Researcher: A histidine stands out at this site on RatA, the ribosome association toxin from Pseudomonadota, between a hydrophobic patch and a pair of charged residues. The starting design is an 80-residue minibinder that lays two helices against it.

Target: MLLHKNLTIKASPQQVFDYWADFRHFQKFIPIIERIDILDDRRSRWIIHAPLSHRVTFESLITTFEPGKNLVWESRHADGFARGDLRLTESGENTHVELDFEYTLHRGWMRNIAQLVSHFGFPSLAFDHGLARIKEEIEKGNL

Starting binder: NKKKRKLLRLALLSALKFFQKIFRMMQEDFERAKERIIEEIEDDEEKEKKLKKLEEKYNERSKKFQEKMDKFEKFIDALE

Predicted complex (target, then binder):
């Protein structure tokens, strides 16, 4: 599953970057995320919800860390793969955000459910909600 | 086969409950955004313009989400 999103956030690129780089913010308002544990300065453990009360657990590694510009993280685990690529550029006093997000579930029945769910467009809509919440939180702090 | 179809139906219903939760969170986000506009903007014309714009965005997004949930639910029901 590949998702491409963009939005404008009323904050500087550094403010957007700093918020996004602390992944624990996501567990507060992205419903699929149960918990994110920081393991060290580049590694984190993500626990996400799956159908029938299952969980998918994976470790993430930051592979690109360019403050105010580019943050890339990815993970591989027996239960799945995910990659995020956040690119930031100045847009006047604001920040233009480009986000590419990719994920795959490796279990047969969960993969089939994810494909059906994707056919109905739910991942894109759920992601839009999460991005709107991130934008709201960053802009609230910039008041 | 009947067992596989039943298990698939249950898993999709579980996913539907999750998306219903997301839908309720969107409604709550909309209400908070309205309250902020009412509290923070004193000029009546600007306030009304922003509230209308917010409501239009929410209604469009909400309608799209609801249509997807309805189609998904119908698909689940057809698996019986």
């Amino acid at each position: 599953m590949l998702l491409h999103k963009n939005l404008t956030i009323k904050a500087s690129p550094q403010q957007v970057f700093d918020y996004w780089a602390d992944f624990r913010h996501f567990q507060k308002f992205i419903p699929i995320i149960e918990r994110i544990d920081i393991l060290d300065d580049r590694r984190s453990r993500w626990i996400i919800h799956a159908p029938l009360s299952h969980r998918v657990t994976f470790e993430s590694l930051i592979t690109t860390f360019e403050p105010g510009k580019n943050l890339v993280w990815e993970s591989r685990h027996a239960d799945g793969f995910a990659r995020g690529d956040l690119r930031l550029t100045e847009s006047g006093e604001n920040t233009h955000v480009e986000l590419d997000f990719e994920y795959t579930l490796h279990r047969g029945w969960m993969r089939n459910i994810a494909q059906l769910v994707s056919h109905f467009g739910f991942p894109s809509l759920a992601f839009d909600h999460g991005l709107a919440r991130i934008k709201e939180e960053i802009e609230k702090g910039n008041l | 086969n009947k067992k596989k179809r039943k298990l698939l139906r249950l898993a999709l219903l579980s996913a539907l409950k999750f998306f219903q939760k997301i839908f309720r969170m969107m409604q709550e986000d909309f209400e908070r955004a309205k309250e902020r506009i009412i509290e923070e903007i004193e000029d009546d014309e600007e306030k009304e313009k922003k509230l209308k714009k917010l409501e239009e965005k929410y209604n469009e997004r909400s309608k799209k989400f609801q249509e997807k949930m309805d189609k998904f639910e119908k698909f689940i029901d057809a698996l019986e």

Modeller: That histidine is the target's H129. Charged R133 and E136 lie beyond it, helical I113, L116, V117, F120, F122 and L125 form the patch, and P31, I32, P51 and L52 flank it. Every structure here is generated by a model, and every binding effect is predicted from those structures rather than measured.

Researcher: The first candidate is M26R+R36H, in the binder's first helix. M26 grazes the target's H129, and R36 forms a salt bridge with its E136. What is your verdict: a help, a hindrance, or neither?

Modeller: Neither, by prediction, so the start remains the running best. R26 still only grazes H129, and H36 has no steady partner. The salt bridge may be dispensable.

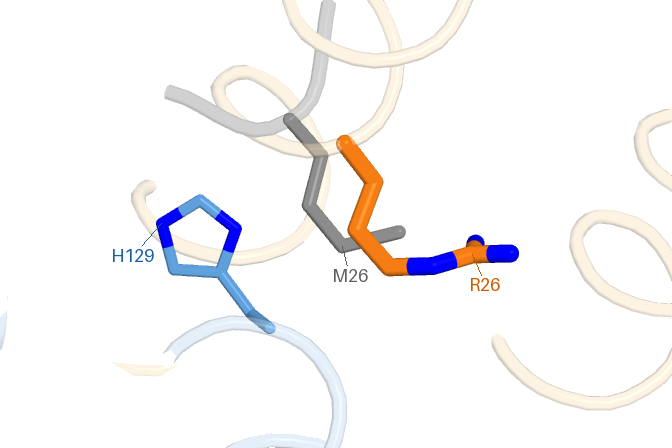
M26R beside target H129, with the old side chain gray, the new one orange and target residues blue. Throughout, dashed lines are the polar contacts of just the one model drawn; a bond that most other predictions lack is treated as absent in the text.

Researcher: Binder F18 rests on target P31 and I32, and F72, in the second helix, on target F120 and F122. Would F18L+F72M count as affinity maturation?

Modeller: No, it erodes predicted affinity. Both replacements keep those partners. Smaller side chains probably cover them less fully than rings do, though either mutation could be responsible.

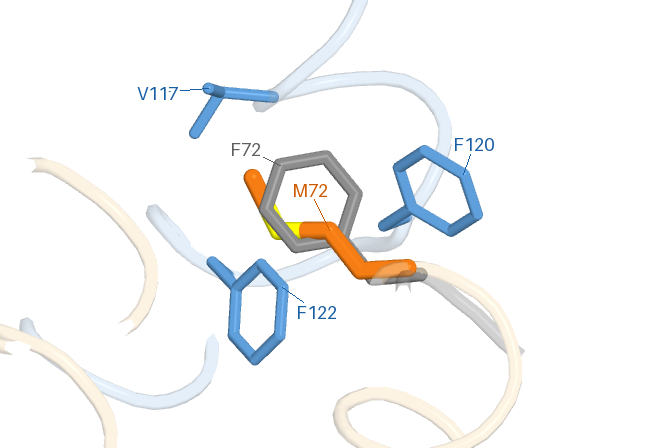
F72M with target V117, F120 and F122.

Researcher: A11 touches target L52 and I113, I22 touches P31 and H129, and F75 touches L116 and F120. If the binder carried A11S+I22H+F75W, would binding get stronger?

Modeller: No, it is predicted to weaken greatly. The model cannot place this binder reliably, so the new contacts are unknown. Added polarity or tryptophan's bulk might spoil the fit.

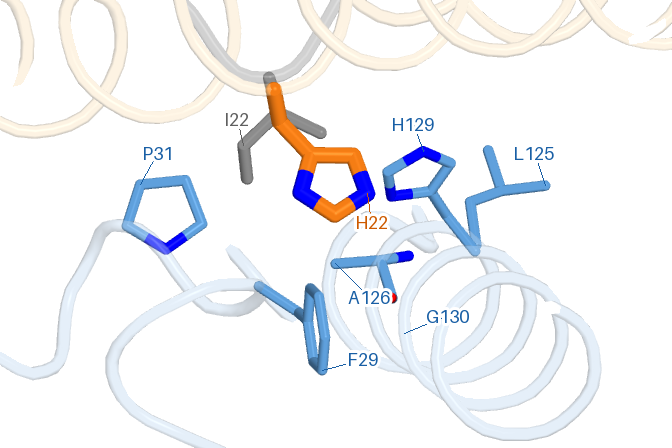
I22H among target residues including P31, L125, A126 and H129.

Researcher: Comment on whether M26Q+F75Y favours or disfavours binding. M26 only brushes target H129, while F75 lies against L116 and F120.

Modeller: It favours binding in the prediction and becomes the running best. Q26 packs against H129 and hydrogen-bonds to the backbone of target L125, while Y75 keeps the old ring's partners. Glutamine's amide offers a plausible explanation, but neither mutation is isolated.

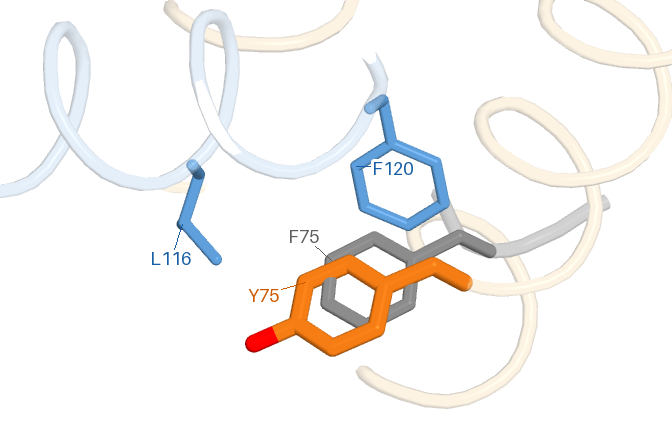
F75Y with target L116 and F120.

Researcher: S14 touches target P51 and hydrogen-bonds to the L52 backbone, F19 contacts V117 and F122, and M25 contacts P31 and H129. What does S14D+F19M+M25Q do?

Modeller: It strengthens predicted binding, and all three carry forward. D14 keeps serine's contacts, M19 touches F122 without V117, and Q25 hydrogen-bonds to H129 and R133. Binder F72 now reaches target V117, though binder Q26 and D29 lose their hydrogen bonds. An amide seems suited to the polar end of the site, but the credit belongs to the set.

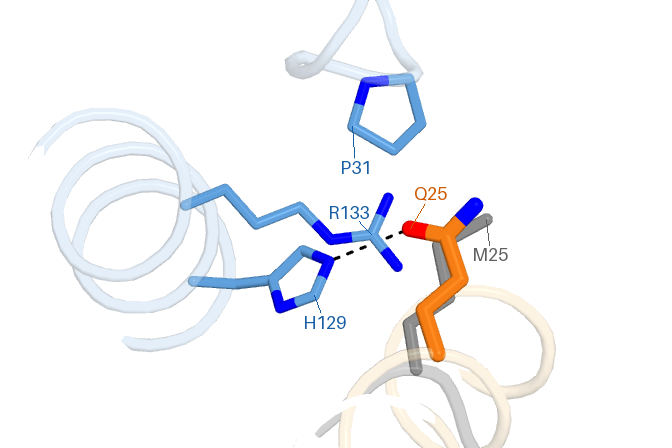
M25Q with target P31, H129 and R133.

Researcher: I41 sits in the binder's loop without steady target contact. Does I41V help, hinder, or neither?

Modeller: Neither, really, as computed, and it is not kept. Valine makes no steady contact either, so the missing methyl group presumably matters little.

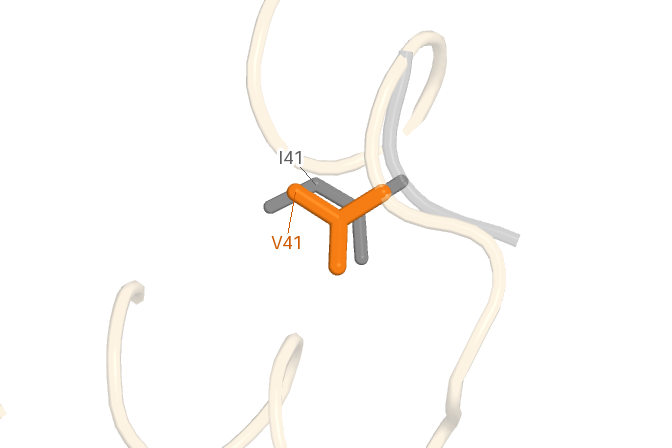
I41V, with no target residue close enough to draw.

Researcher: M19 touches target F122, Q25 bonds to H129 and R133, and Y75 touches L116 and F120. Would restoring the original residues with M19F+Q25M+Y75F mature affinity?

Modeller: No, predicted affinity falls. F19 regains V117 and F75 keeps its partners, but M25 packs on P31 and H129 without glutamine's hydrogen bonds, and binder F72 leaves V117. D14 remains, so it apparently cannot sustain the earlier gain without these residues.

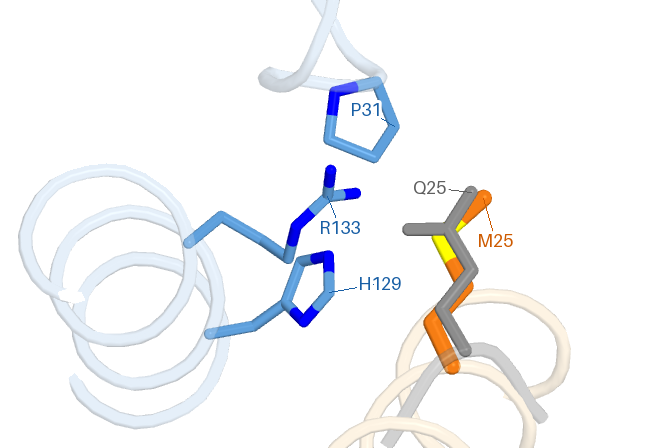
Q25M with target P31, H129 and R133.

Researcher: A15, in the first helix, scarcely reaches target V117. With A15I, would the binder hold more strongly?

Modeller: Yes, it is expected to, and this becomes the running best. I15 packs against target P51, V117 and F122, and binder L8 picks up target I113. Isoleucine likely fills a hydrophobic space that alanine leaves open.

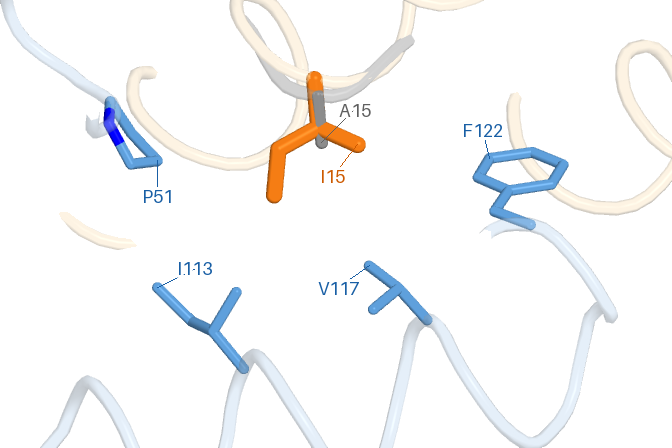
A15I with target P51, I113, V117 and F122.

Researcher: F65, in the second helix, rests on target L125. Does F65T favour or disfavour binding?

Modeller: It disfavours predicted binding. Threonine hardly reaches L125, and binder L8, Q26 and M69 lose their packing on target I113, H129 and F122, respectively. A short, polar side chain probably gives too little support here.

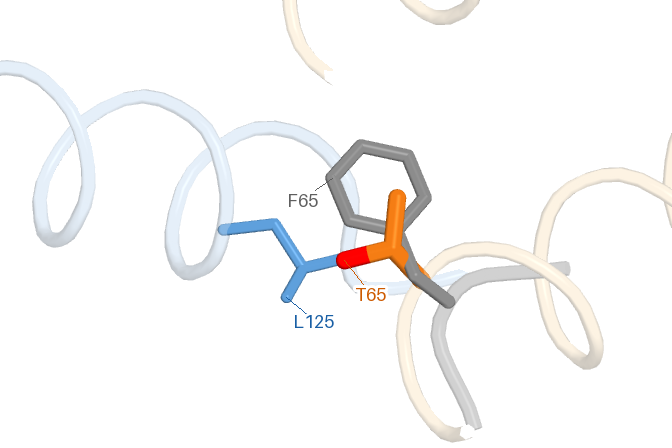
F65T beside target L125.

Researcher: E40 and N59 have no steady target partners, while F72 contacts V117, F120 and F122. What does E40R+N59D+F72M do to binding?

Modeller: It weakens it, in the model. R40 reaches target L143, D59 finds no partner, and M72 loses V117. Binder L8 and M69 also lose contacts. F72M is the likeliest cause, being shared with an earlier weakened candidate, but it is not isolated in either.

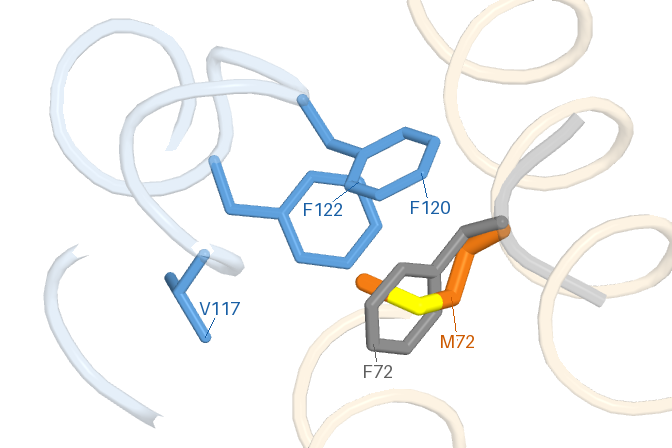
F72M with target V117, F120 and F122.

Researcher: Neither loop residue I41 nor second-helix Q66 steadily touches the target. Your verdict on I41V+Q66K?

Modeller: Neither help nor hindrance is predicted, and the running best stands. Both replacements also lack steady contacts, which probably explains why the added charge goes unnoticed.

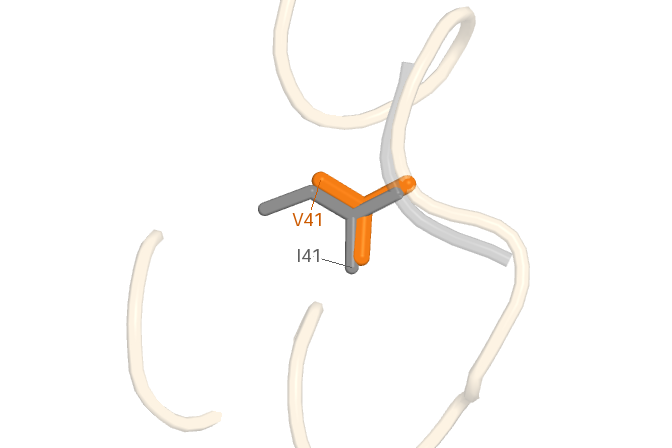
I41V, with no target residue near enough to show.

Researcher: L12 contacts target L116, F65 contacts L125, and F72 spans V117, F120 and F122. Is L12F+F65L+F72P an affinity-maturing change?

Modeller: No, computed affinity drops sharply. F12 adds F120 and L65 still touches L125, but P72 has no steady contact. Farther off, binder I22 and Q25 lose interactions with target H129. Proline removes the ring and a backbone hydrogen-bond donor, so a disturbed second helix is a reasonable suspicion.

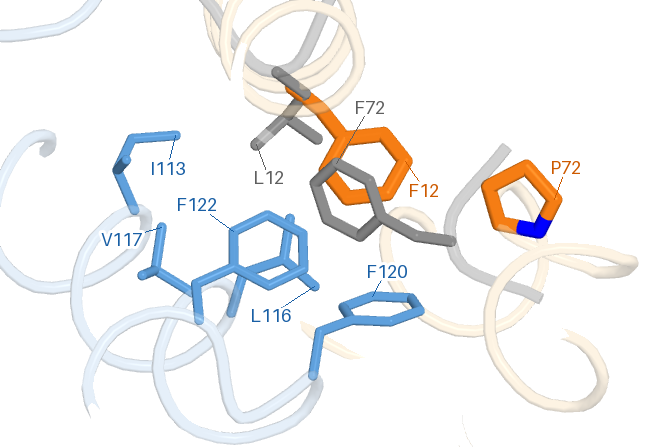
L12F and F72P with target I113, L116, V117, F120 and F122.

Researcher: F18 lies on target P31 and I32, Q26 on H129, and Y75 on L116 and F120. Would F18Y+Q26M+Y75F make binding stronger?

Modeller: No, it is predicted to weaken instead. All keep their partners, and Y18 even adds a hydrogen bond to the I32 backbone. However, binder Q25 loses its bond to target R133, and binder M19 leaves target L125. The new bond may come at the expense of fit elsewhere.

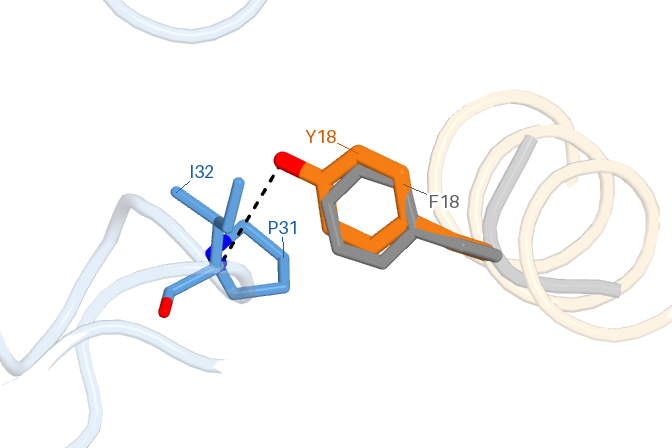
F18Y with target P31 and I32.

Researcher: In the running best, M19 touches target F122 and L125. Comment on how M19I affects binding.

Modeller: It strongly disfavours binding, as modelled. I19 keeps only F122. Despite some new contacts elsewhere, binder I15, Q25 and F72 lose interactions with target F122, R133 and V117, respectively. Unlike methionine or the original phenylalanine, isoleucine branches right beside the backbone, which may crowd its neighbours while shortening its reach.

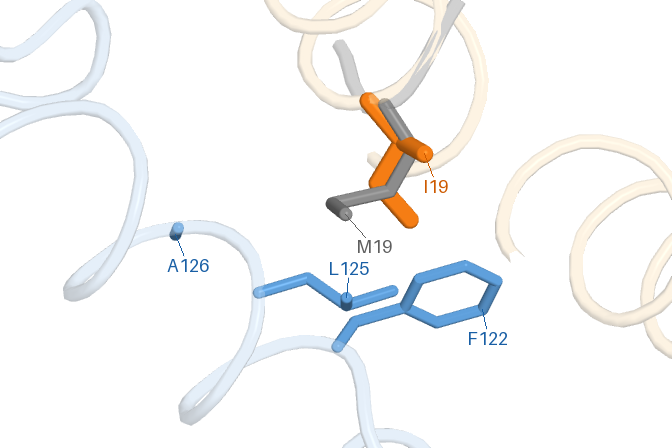
M19I with target F122, L125 and A126.

Researcher: E40, late in the first helix, has no steady target contact. What does E40R do alone?

Modeller: Nothing notable; predicted binding holds steady, and it is not kept. R40 finds no lasting partner this time. That suggests the loss with E40R+N59D+F72M comes from the other mutations.

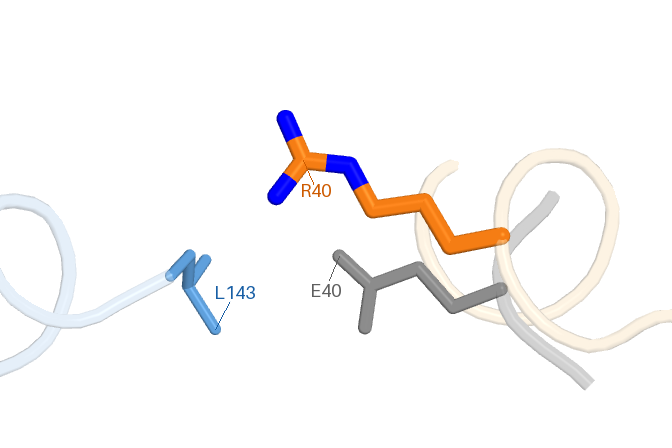
E40R near target L143.

Researcher: A11 touches target L52, and Y75 touches L116 and F120. Is A11G+Y75F a help, a hindrance, or neither?

Modeller: Neither, according to the prediction, so nothing carries forward. G11 just skims P51 and L52, F75 keeps its partners, and binder I15 gains target I113. Unless the effects cancel, the hydroxyl at 75 matters little, which points to glutamine as the useful part of M26Q+F75Y.

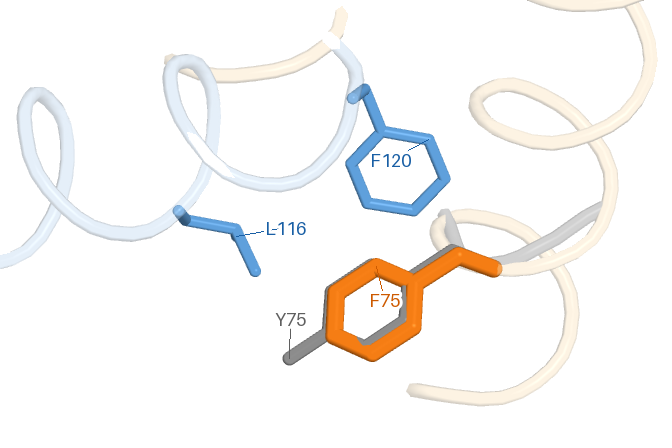
Y75F with target L116 and F120.

Researcher: I15 contacts target P51, V117 and F122. D29 forms a salt bridge with R133 but sits near like-charged E136, which pairs with binder R36. Would I15F+D29Y+R36N mature affinity?

Modeller: No, it severely erodes predicted affinity. F15 loses P51, Y29 lies against target A132, R133 and E136 without a charge to pair, and N36 has no steady partner. Binder Q25 also loses its bond to R133. A ring may fit poorly at 15, or the lost salt bridges may matter; this candidate cannot separate them.

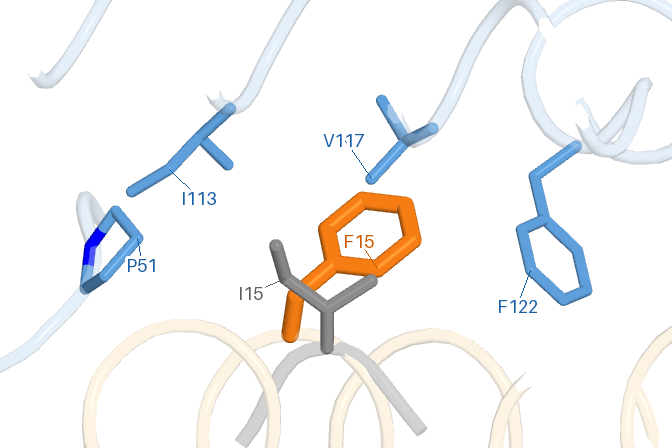
I15F with target P51, I113, V117 and F122.

Researcher: Loop residue E42 has no steady target contact, and second-helix K71 leans on target F120. If the binder carried E42K+K71N, would binding get stronger?

Modeller: No, it is expected to stay about the same, leaving the running best unchanged. K42 has no steady partner and N71 still touches F120, so that contact seems not to need lysine's charge or length.

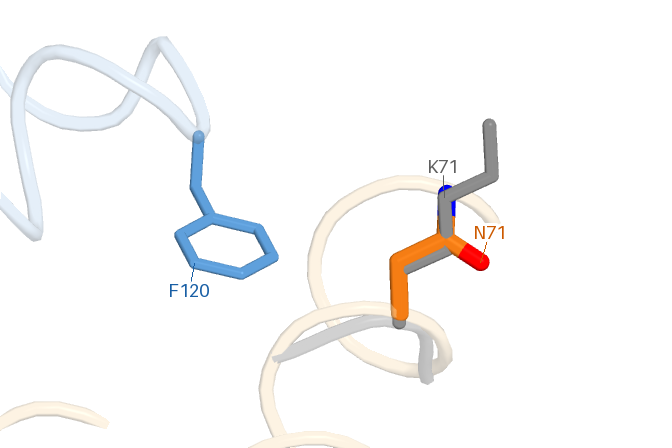
K71N beside target F120.

Researcher: Which design comes out best overall?

Modeller: The one carrying S14D+A15I+F19M+M25Q+M26Q+F75Y. Its predicted binding is far better than the start's, and its modelled interface is confident.

Final binder: NKKKRKLLRLALLDILKFMQKIFRQQQEDFERAKERIIEEIEDDEEKEKKLKKLEEKYNERSKKFQEKMDKFEKYIDALE

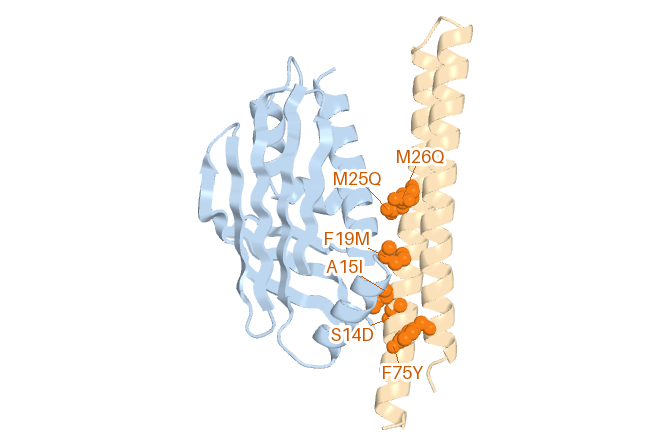
The final complex, with the target pale blue, the binder pale orange and side chains that differ from the start as orange spheres.

Researcher: What does this target want from a binder?

Modeller: The predictions favour well-fitted hydrophobic side chains over the patch and polar ones towards H129 and R133. The clearest evidence comes from single mutations: isoleucine over alanine at binder position 15, between target P51, V117 and F122; methionine over isoleucine at 19, against F122 and L125; and phenylalanine over threonine at 65, against L125.

Combined mutations suggest, less firmly, keeping phenylalanine at binder positions 18 and 72, and either phenylalanine or tyrosine at 75. They also favour glutamines at 25 and 26 beside target H129, with binder D29 paired to target R133. Binder positions 40, 41, 42, 66 and 71 tolerate the substitutions tried there without a predicted gain.

The predictions argue against branching beside the backbone at 19, a small polar residue at 65 and, probably, proline at 72. They also caution against adding a contact, through a larger ring or an extra hydroxyl, when the surrounding packing and hydrogen bonds are lost with it.